Side chains at the interface between a minibinder and HypA

The binder covers a surface of the hydrogenase maturation factor HypA, from Bacillota, made of two helices and the exposed edge of a strand. This 80-residue minibinder pairs its own backbone with that edge and lays side chains from its sheet and helices across the target's helices.

Target sequence: MHELSLMEGVMEIVKDSAAQNNIKRVKHLKLVVGKFSMALPDSLRFAFDALAGVEELFQGAVLEIEEKDIICLCQQCQQRTTIEDGFHFVCSSCGSIRLEIVQGRELYLDYYEGDEN

Starting binder: VKRFRLEIEYDPEKEVWRYRNVNGELLEYHNHFDSERDRLFYALGAIALFLFRLAEKLGDEEAVEKVIKIFKEIKKIFKQ

Co-folded model of the target and the binder:
Amino acid sequence: MHELSLMEGVMEIVKDSAAQNNIKRVKHLKLVVGKFSMALPDSLRFAFDALAGVEELFQGAVLEIEEKDIICLCQQCQQRTTIEDGFHFVCSSCGSIRLEIVQGRELYLDYYEGDEN
Amino acid sequence: VKRFRLEIEYDPEKEVWRYRNVNGELLEYHNHFDSERDRLFYALGAIALFLFRLAEKLGDEEAVEKVIKIFKEIKKIFKQ
Repeated sequence: MHELSLMEGVMEIVKDSAAQNNIKRVKHLKLVVGKFSMALPDSLRFAFDALAGVEELFQGAVLEIEEKDIICLCQQCQQRTTIEDGFHFVCSSCGSIRLEIVQGRELYLDYYEGDEN
Repeated sequence: VKRFRLEIEYDPEKEVWRYRNVNGELLEYHNHFDSERDRLFYALGAIALFLFRLAEKLGDEEAVEKVIKIFKEIKKIFKQ
């Protein structure tokens, strides 16, 4: 996964939306990123800082990133387990490795905010 | 200040962003490498991101700042 390409794509979509809504300055963007999305928040921040720095629309804009934990549904006992370290995929209740990831793959823009002037 | 809640979600299997326009149509955004210049810029970006991650893992704040500055200069060359 290439965080520069990811950030460029979402920023281009926001630019088109801003133009259609007569927004002259974006002030805030909120991304939701799952810990199993393969996108690293620090790399996304690097990409945003580099891309935003040369565009007036994004001057001074704040990028907020909300991380989502990895939550699995155990296929053996149907209990939910949070995978806190990101690599020990075992059910905390029964020890099974038969898990389905039900949260943690998210990668989406929740909202952006901007001004018309 | 106006807030916009968009249905912008990344599809990792197709490697595209999905979003909905003002008419309710579901659209896809594809990053296109339309020229050799674009391909070179994104290749340099991948190297810069690797160096950024390495510098952070090593705790070398000076190296992090230098990588950021170098890539901003590269972007000015390719995007201005």

All structures and outcomes here are computed predictions, without experimental confirmation. Every change is made in the binder, and each mutant is built on and compared with the current lead, initially the starting design.

The first mutant is F4V/Y10K. F4 rests against target N21, I23 and Y112, and Y10 against target L6 and L107, and both make backbone hydrogen bonds to the target strand. In terms of predicted binding, the pair is a step backward, and the starting design stays. No reliable bound structure emerges. Losing aromatic packing is a likely cause, but the two changes cannot be separated.

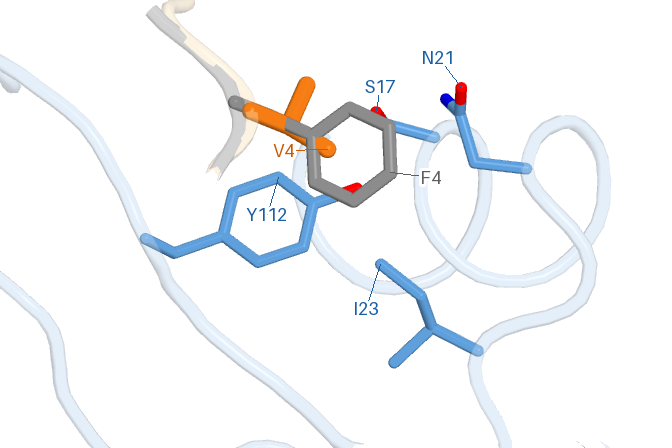
F4V beside target S17, N21, I23 and Y112, with the old side chain gray, the new one orange and target residues blue. These views use one predicted model apiece and draw its polar contacts as dashes; a bond that most other predictions lack is treated as absent in the text.

Y10W alone enlarges the ring that lies against target L6 and L107. With it in place, the binder is expected to bind better, and this mutant becomes the current lead. Tryptophan keeps the same partners and the backbone hydrogen bond to L107, while binder L6 gains a contact with target S17. The broader ring probably covers the two leucines more fully.

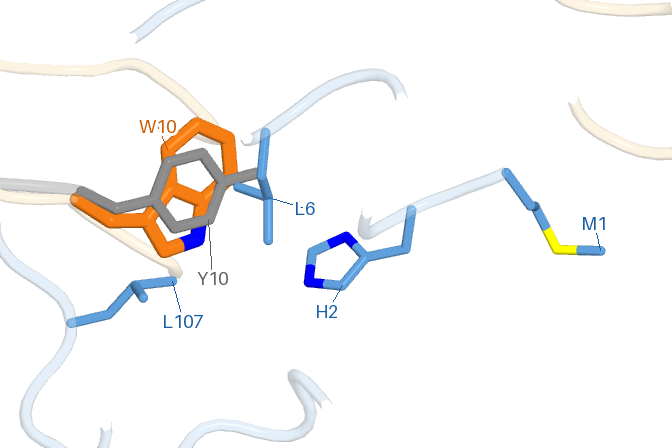
Y10W beside target M1, H2, L6 and L107.

R3W/E9Y alters two strand residues. R3 lies against target Y111 and forms a salt bridge with E113, while E9 touches target Y108. Predicted binding deteriorates, and the pair is dropped. The binder cannot be placed with confidence, so the loss of the salt bridge and the added bulk are only candidate explanations.

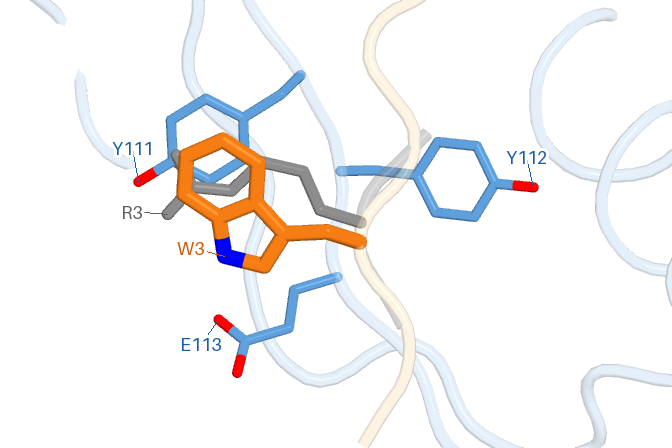
R3W beside target Y111, Y112 and E113.

R3K/K79R exchanges one basic residue for another at two sites, where R3 pairs with target E113 and K79 with target E55. The resulting binder is predicted to be about as tight as the current lead, which stays. K3 preserves the arginine's contacts, and R79 pairs with target E8 instead. Keeping a salt bridge at each site may explain the even result.

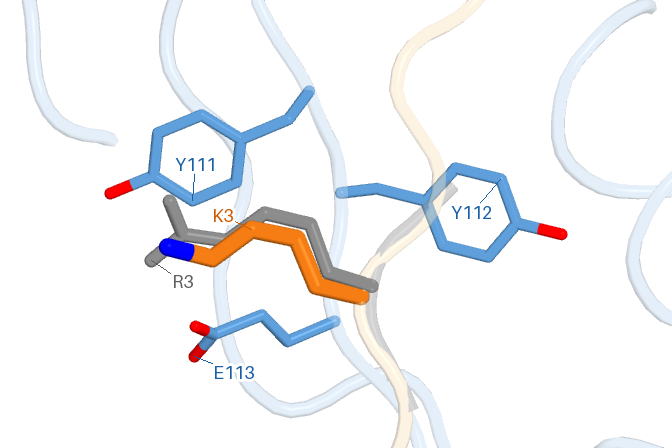
R3K beside target Y111, Y112 and E113.

Consider V1N, at a terminal valine that touches target E113 and hydrogen bonds through its backbone to target D115. The change tends to leave computed binding alone and is not kept. Asparagine only grazes target K27, E113, G114 and D115, suggesting that close contact here matters little.

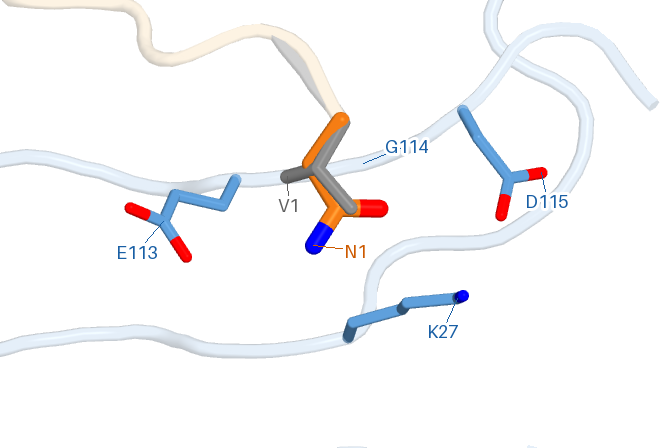
V1N beside target K27, E113, G114 and D115.

W10F puts a smaller ring where tryptophan meets target L6 and L107. For predicted binding, this is a loss, so tryptophan remains. The mutant has no dependable bound arrangement, but the result fits the idea that this patch rewards a broad ring, since tryptophan outperforms both tyrosine and phenylalanine.

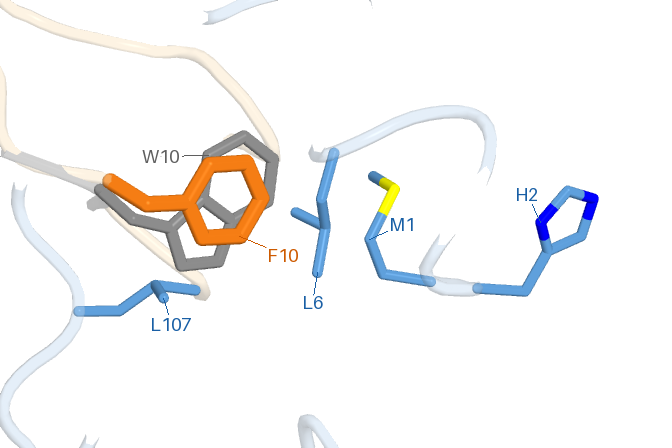
W10F beside target M1, H2, L6 and L107.

L6F changes a binder loop leucine that sits against target S17 and Y112. With phenylalanine there, the binder is expected to bind far worse, and leucine is retained. The modelled complex is too uncertain to read. A rigid ring may simply not fit between the target's helix and strand.

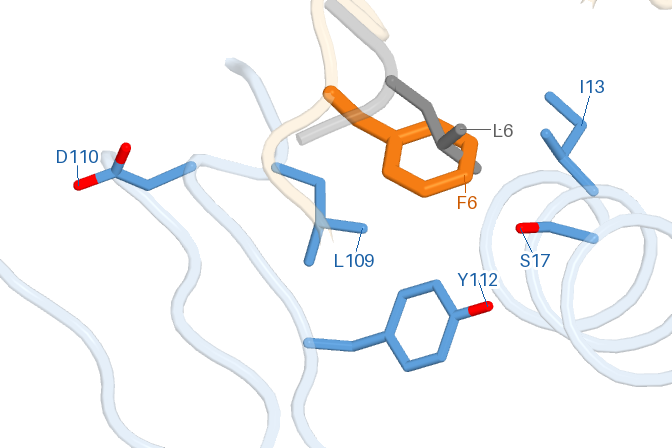
L6F beside target I13, S17, L109, D110 and Y112.

I8Q changes another loop residue, which contacts target I13 and L109 and pairs its backbone with L109. Computed binding deteriorates sharply, and the change is discarded. No trustworthy placement is found. Glutamine probably brings its polar amide into a hydrophobic site that cannot replace the hydrogen bonds it makes in water.

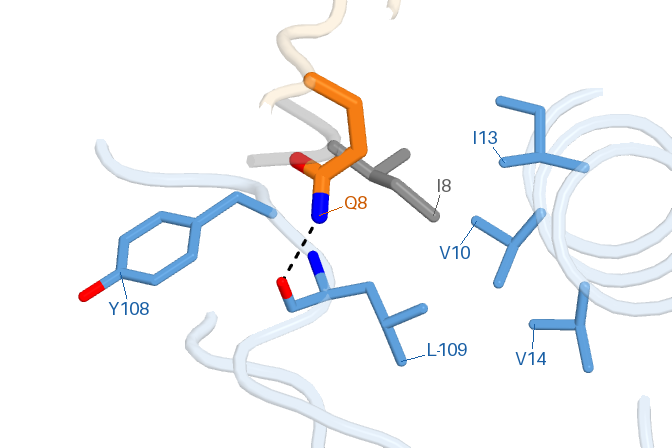
I8Q beside target V10, I13, V14, Y108 and L109.

Next under evaluation is E9D/N31D, where E9 touches target Y108 and the loop residue N31 touches target S5. The result is a looser predicted binder, and neither change is kept. D9 still reaches Y108, and binder I8 adds target V10. D31 hydrogen bonds to S5 but sits near the negative charge of target E8. Repulsion could outweigh the new bond, although the shorter side chain at position 9 may also contribute.

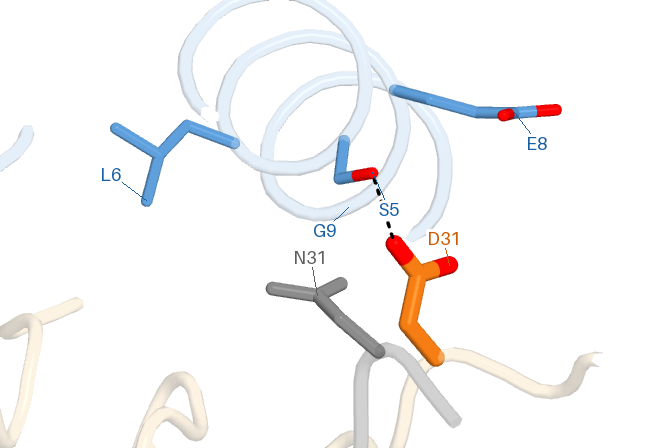
N31D beside target S5, L6, E8 and G9.

Take F4S, which removes the ring lying against target N21, I23 and Y112. It tends to worsen modelled binding, so phenylalanine stays. Serine keeps the contact and backbone bond with Y112 but loses N21 and I23. Binder V1 also loses its bond to target D115, while I8 gains target V10. Strand pairing apparently cannot make up for the ring's packing.

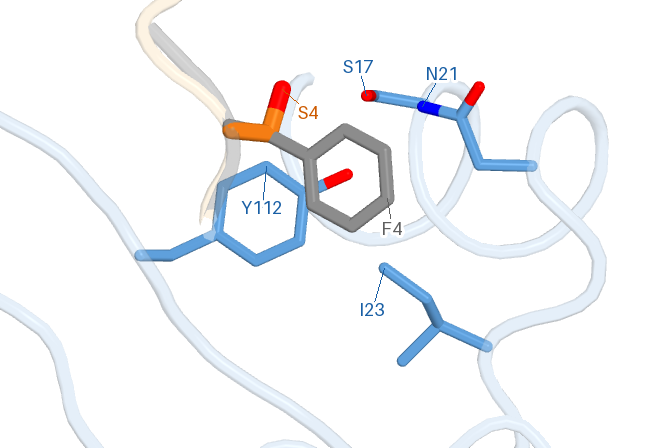
F4S beside target S17, N21, I23 and Y112.

K75V changes a lysine on the binder's second helix that touches target L51 and V54. In terms of predicted binding, it is a large improvement, and the current lead now carries Y10W/K75V. Valine contacts target A50 as well as L51 and V54. Elsewhere, binder F41 meets target L4, and binder K79 forms a salt bridge with target E8. A compact hydrophobic side chain likely suits this nonpolar patch better than a flexible, charged one.

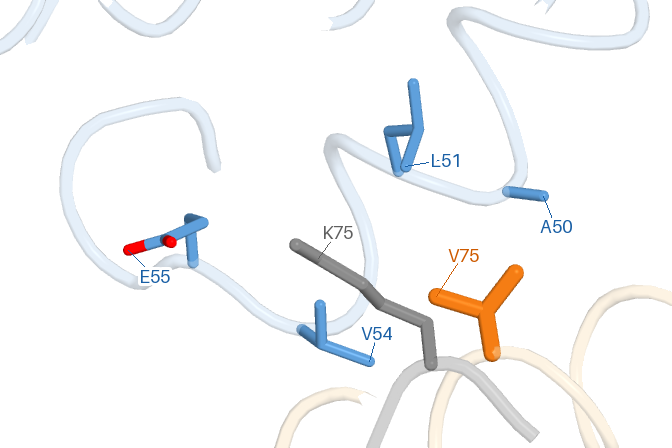
K75V beside target A50, L51, V54 and E55.

I8M returns to the isoleucine against target I13 and L109. With methionine in place, the binder is expected to bind about the same, and the current lead stands. M8 keeps those contacts and adds target V10. Binder R3 gains a hydrogen bond to target Y111, and binder L6 reaches target L109. Unlike glutamine, methionine keeps the site nonpolar, which probably explains why it is tolerated.

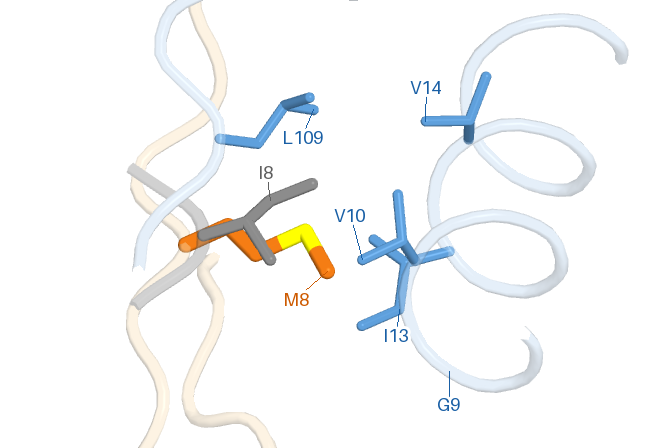
I8M beside target G9, V10, I13, V14 and L109.

E56K reverses a charge on the binder's first helix, where glutamate lies close to the similarly charged target D42. Predicted binding remains comparable, and the change is not adopted. Lysine does form a salt bridge with D42, but surrounding water may weaken both the old repulsion and the new attraction.

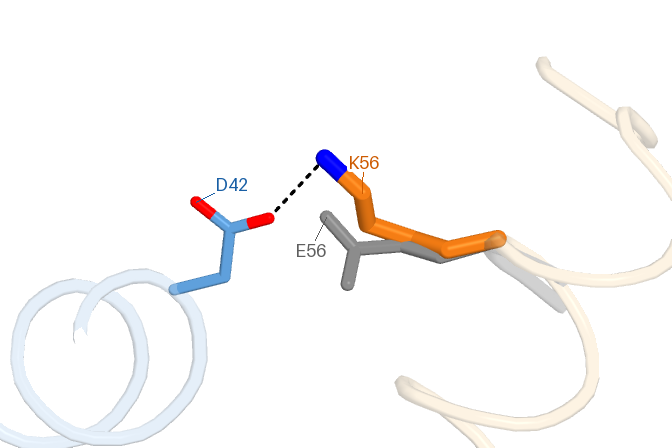
E56K beside target D42.

V1L lengthens the terminal residue next to target E113 and D115. This binder is computed to be about as tight as the current lead, so valine stays. Leucine touches target K27, E113 and G114 without the bond to D115, and binder A46 loses contact with target M1. Again, the terminus seems tolerant.

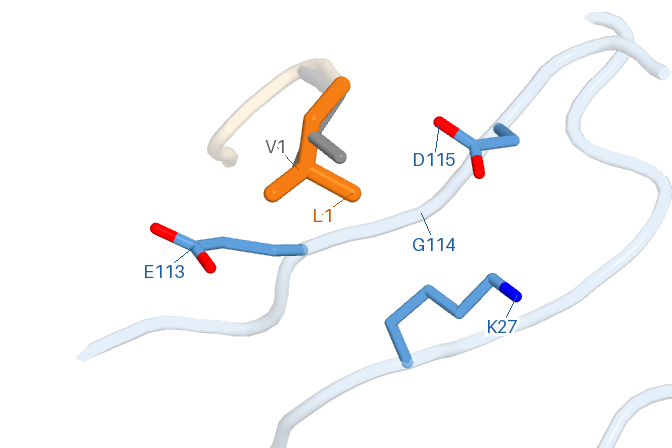
V1L beside target K27, E113, G114 and D115.

Consider N31H, where asparagine touches target S5 and, in the current lead, hydrogen bonds to its backbone. The change leaves predicted binding much as it is and is set aside. Histidine gives up that bond but contacts both S5 and target E8, perhaps an even trade.

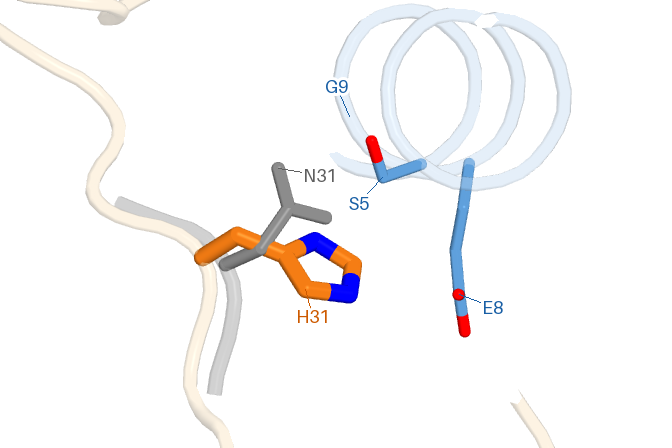
N31H beside target S5, E8 and G9.

W17V changes a tryptophan on the binder's third strand that spans target L6, G9, V10, I13 and L107 and hydrogen bonds to the backbone of target L6. For modelled binding, it is a large step backward, and tryptophan is kept. Valine loses that bond along with V10 and L107. Binder V22 also loses target Q20, though N31 gains a hydrogen bond to target E8. Valine is probably too small to bridge the target's helix and strand.

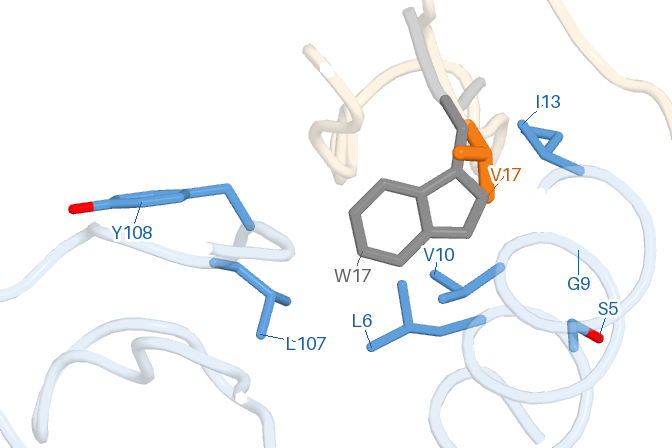
W17V beside target S5, L6, G9, V10, I13, L107 and Y108.

I8M/E56K combines changes at the isoleucine against target I13 and L109 and the glutamate near target D42. With both in place, the binder is expected to bind about equally well, leaving the current lead unchanged. M8 adds target V10 but lacks the backbone bond to L109, and K56 pairs with D42. A few other contacts shift, with no apparent net benefit.

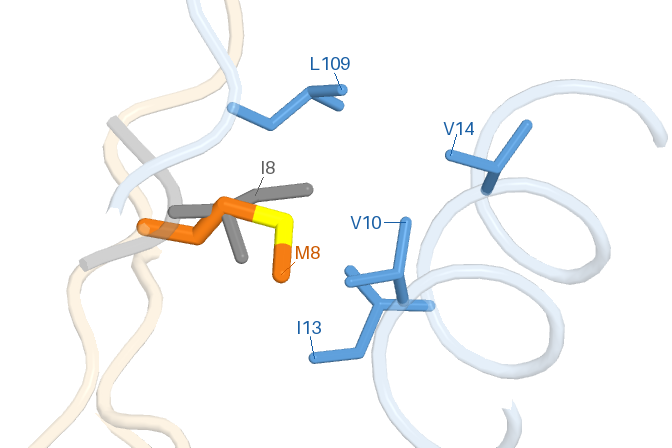
I8M beside target V10, I13, V14 and L109.

Y42L/F71L replaces an aromatic residue on each binder helix. Y42 touches target M1, L4 and S5 and hydrogen bonds to E8, while F71 touches target L4, F46 and A50. Predicted binding deteriorates greatly, and both changes are dropped. L42 makes no lasting contact with the target, and L71 keeps F46 and A50 but loses L4. Uncovering L4 and losing the bond from position 42 probably hurt, though neither change can be blamed alone.

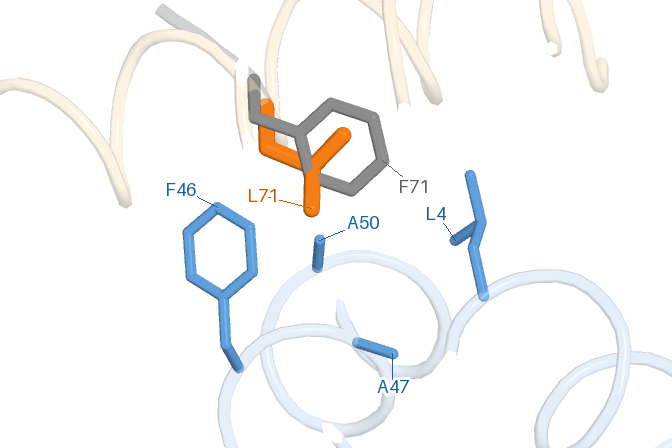
F71L beside target L4, F46, A47 and A50.

I8M/Y42H changes the isoleucine against target I13 and L109 together with the tyrosine that contacts target M1, L4, S5 and E8. The result is predicted to be a tighter binder and becomes the current lead. M8 adds target V10 and keeps its backbone bond. H42 touches L4 and E8 and preserves the hydrogen bond to E8. Since I8M alone makes little difference, the gain likely comes from histidine, by itself or together with methionine. The contacts do not clearly explain its advantage over tyrosine.

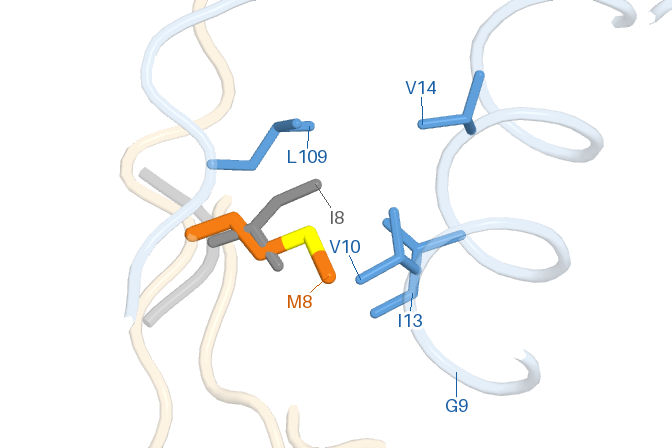
I8M beside target G9, V10, I13, V14 and L109.

The best design overall carries I8M/Y10W/Y42H/K75V. It is predicted to bind far better than the starting design, and its interface is modelled with confidence.

Final binder: VKRFRLEMEWDPEKEVWRYRNVNGELLEYHNHFDSERDRLFHALGAIALFLFRLAEKLGDEEAVEKVIKIFKEIVKIFKQ

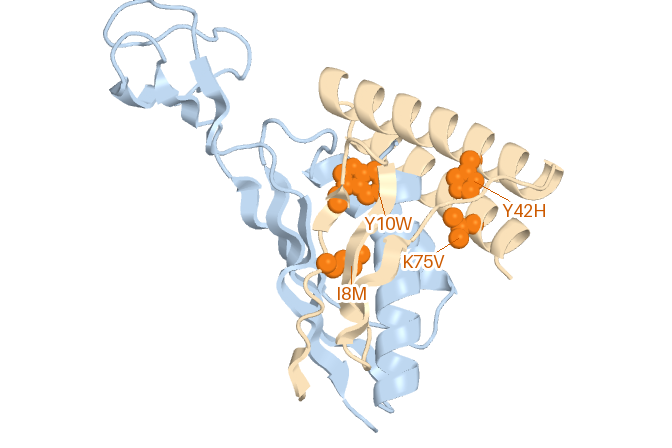
The whole final complex, with the target pale blue, the binder pale orange and the side chains that differ from the start as orange spheres.

Along the target's edge strand, the predictions favor backbone pairing supported by well-fitted hydrophobic side chains. On the binder, that means phenylalanine at position 4, leucine at 6, isoleucine or methionine at 8, and tryptophan at 10 and 17. Against the target's helices, they favor a compact nonpolar residue such as valine at 75. They also favor histidine at 42, hydrogen bonded to target E8, although this is seen only alongside binder M8 and F71.

Binder position 1 tolerates the changes tried, positions 3 and 79 accept a joint exchange of basic residues, and a new salt bridge at 56 brings no predicted gain. The predictions argue against shrinking the rings at 4, 10 or 17, placing a ring at 6, or making 8 polar. On the less certain evidence of paired changes, they also discourage aromatics at 3 and 9, leucines at 42 and 71, and a negative charge at 31 beside target E8.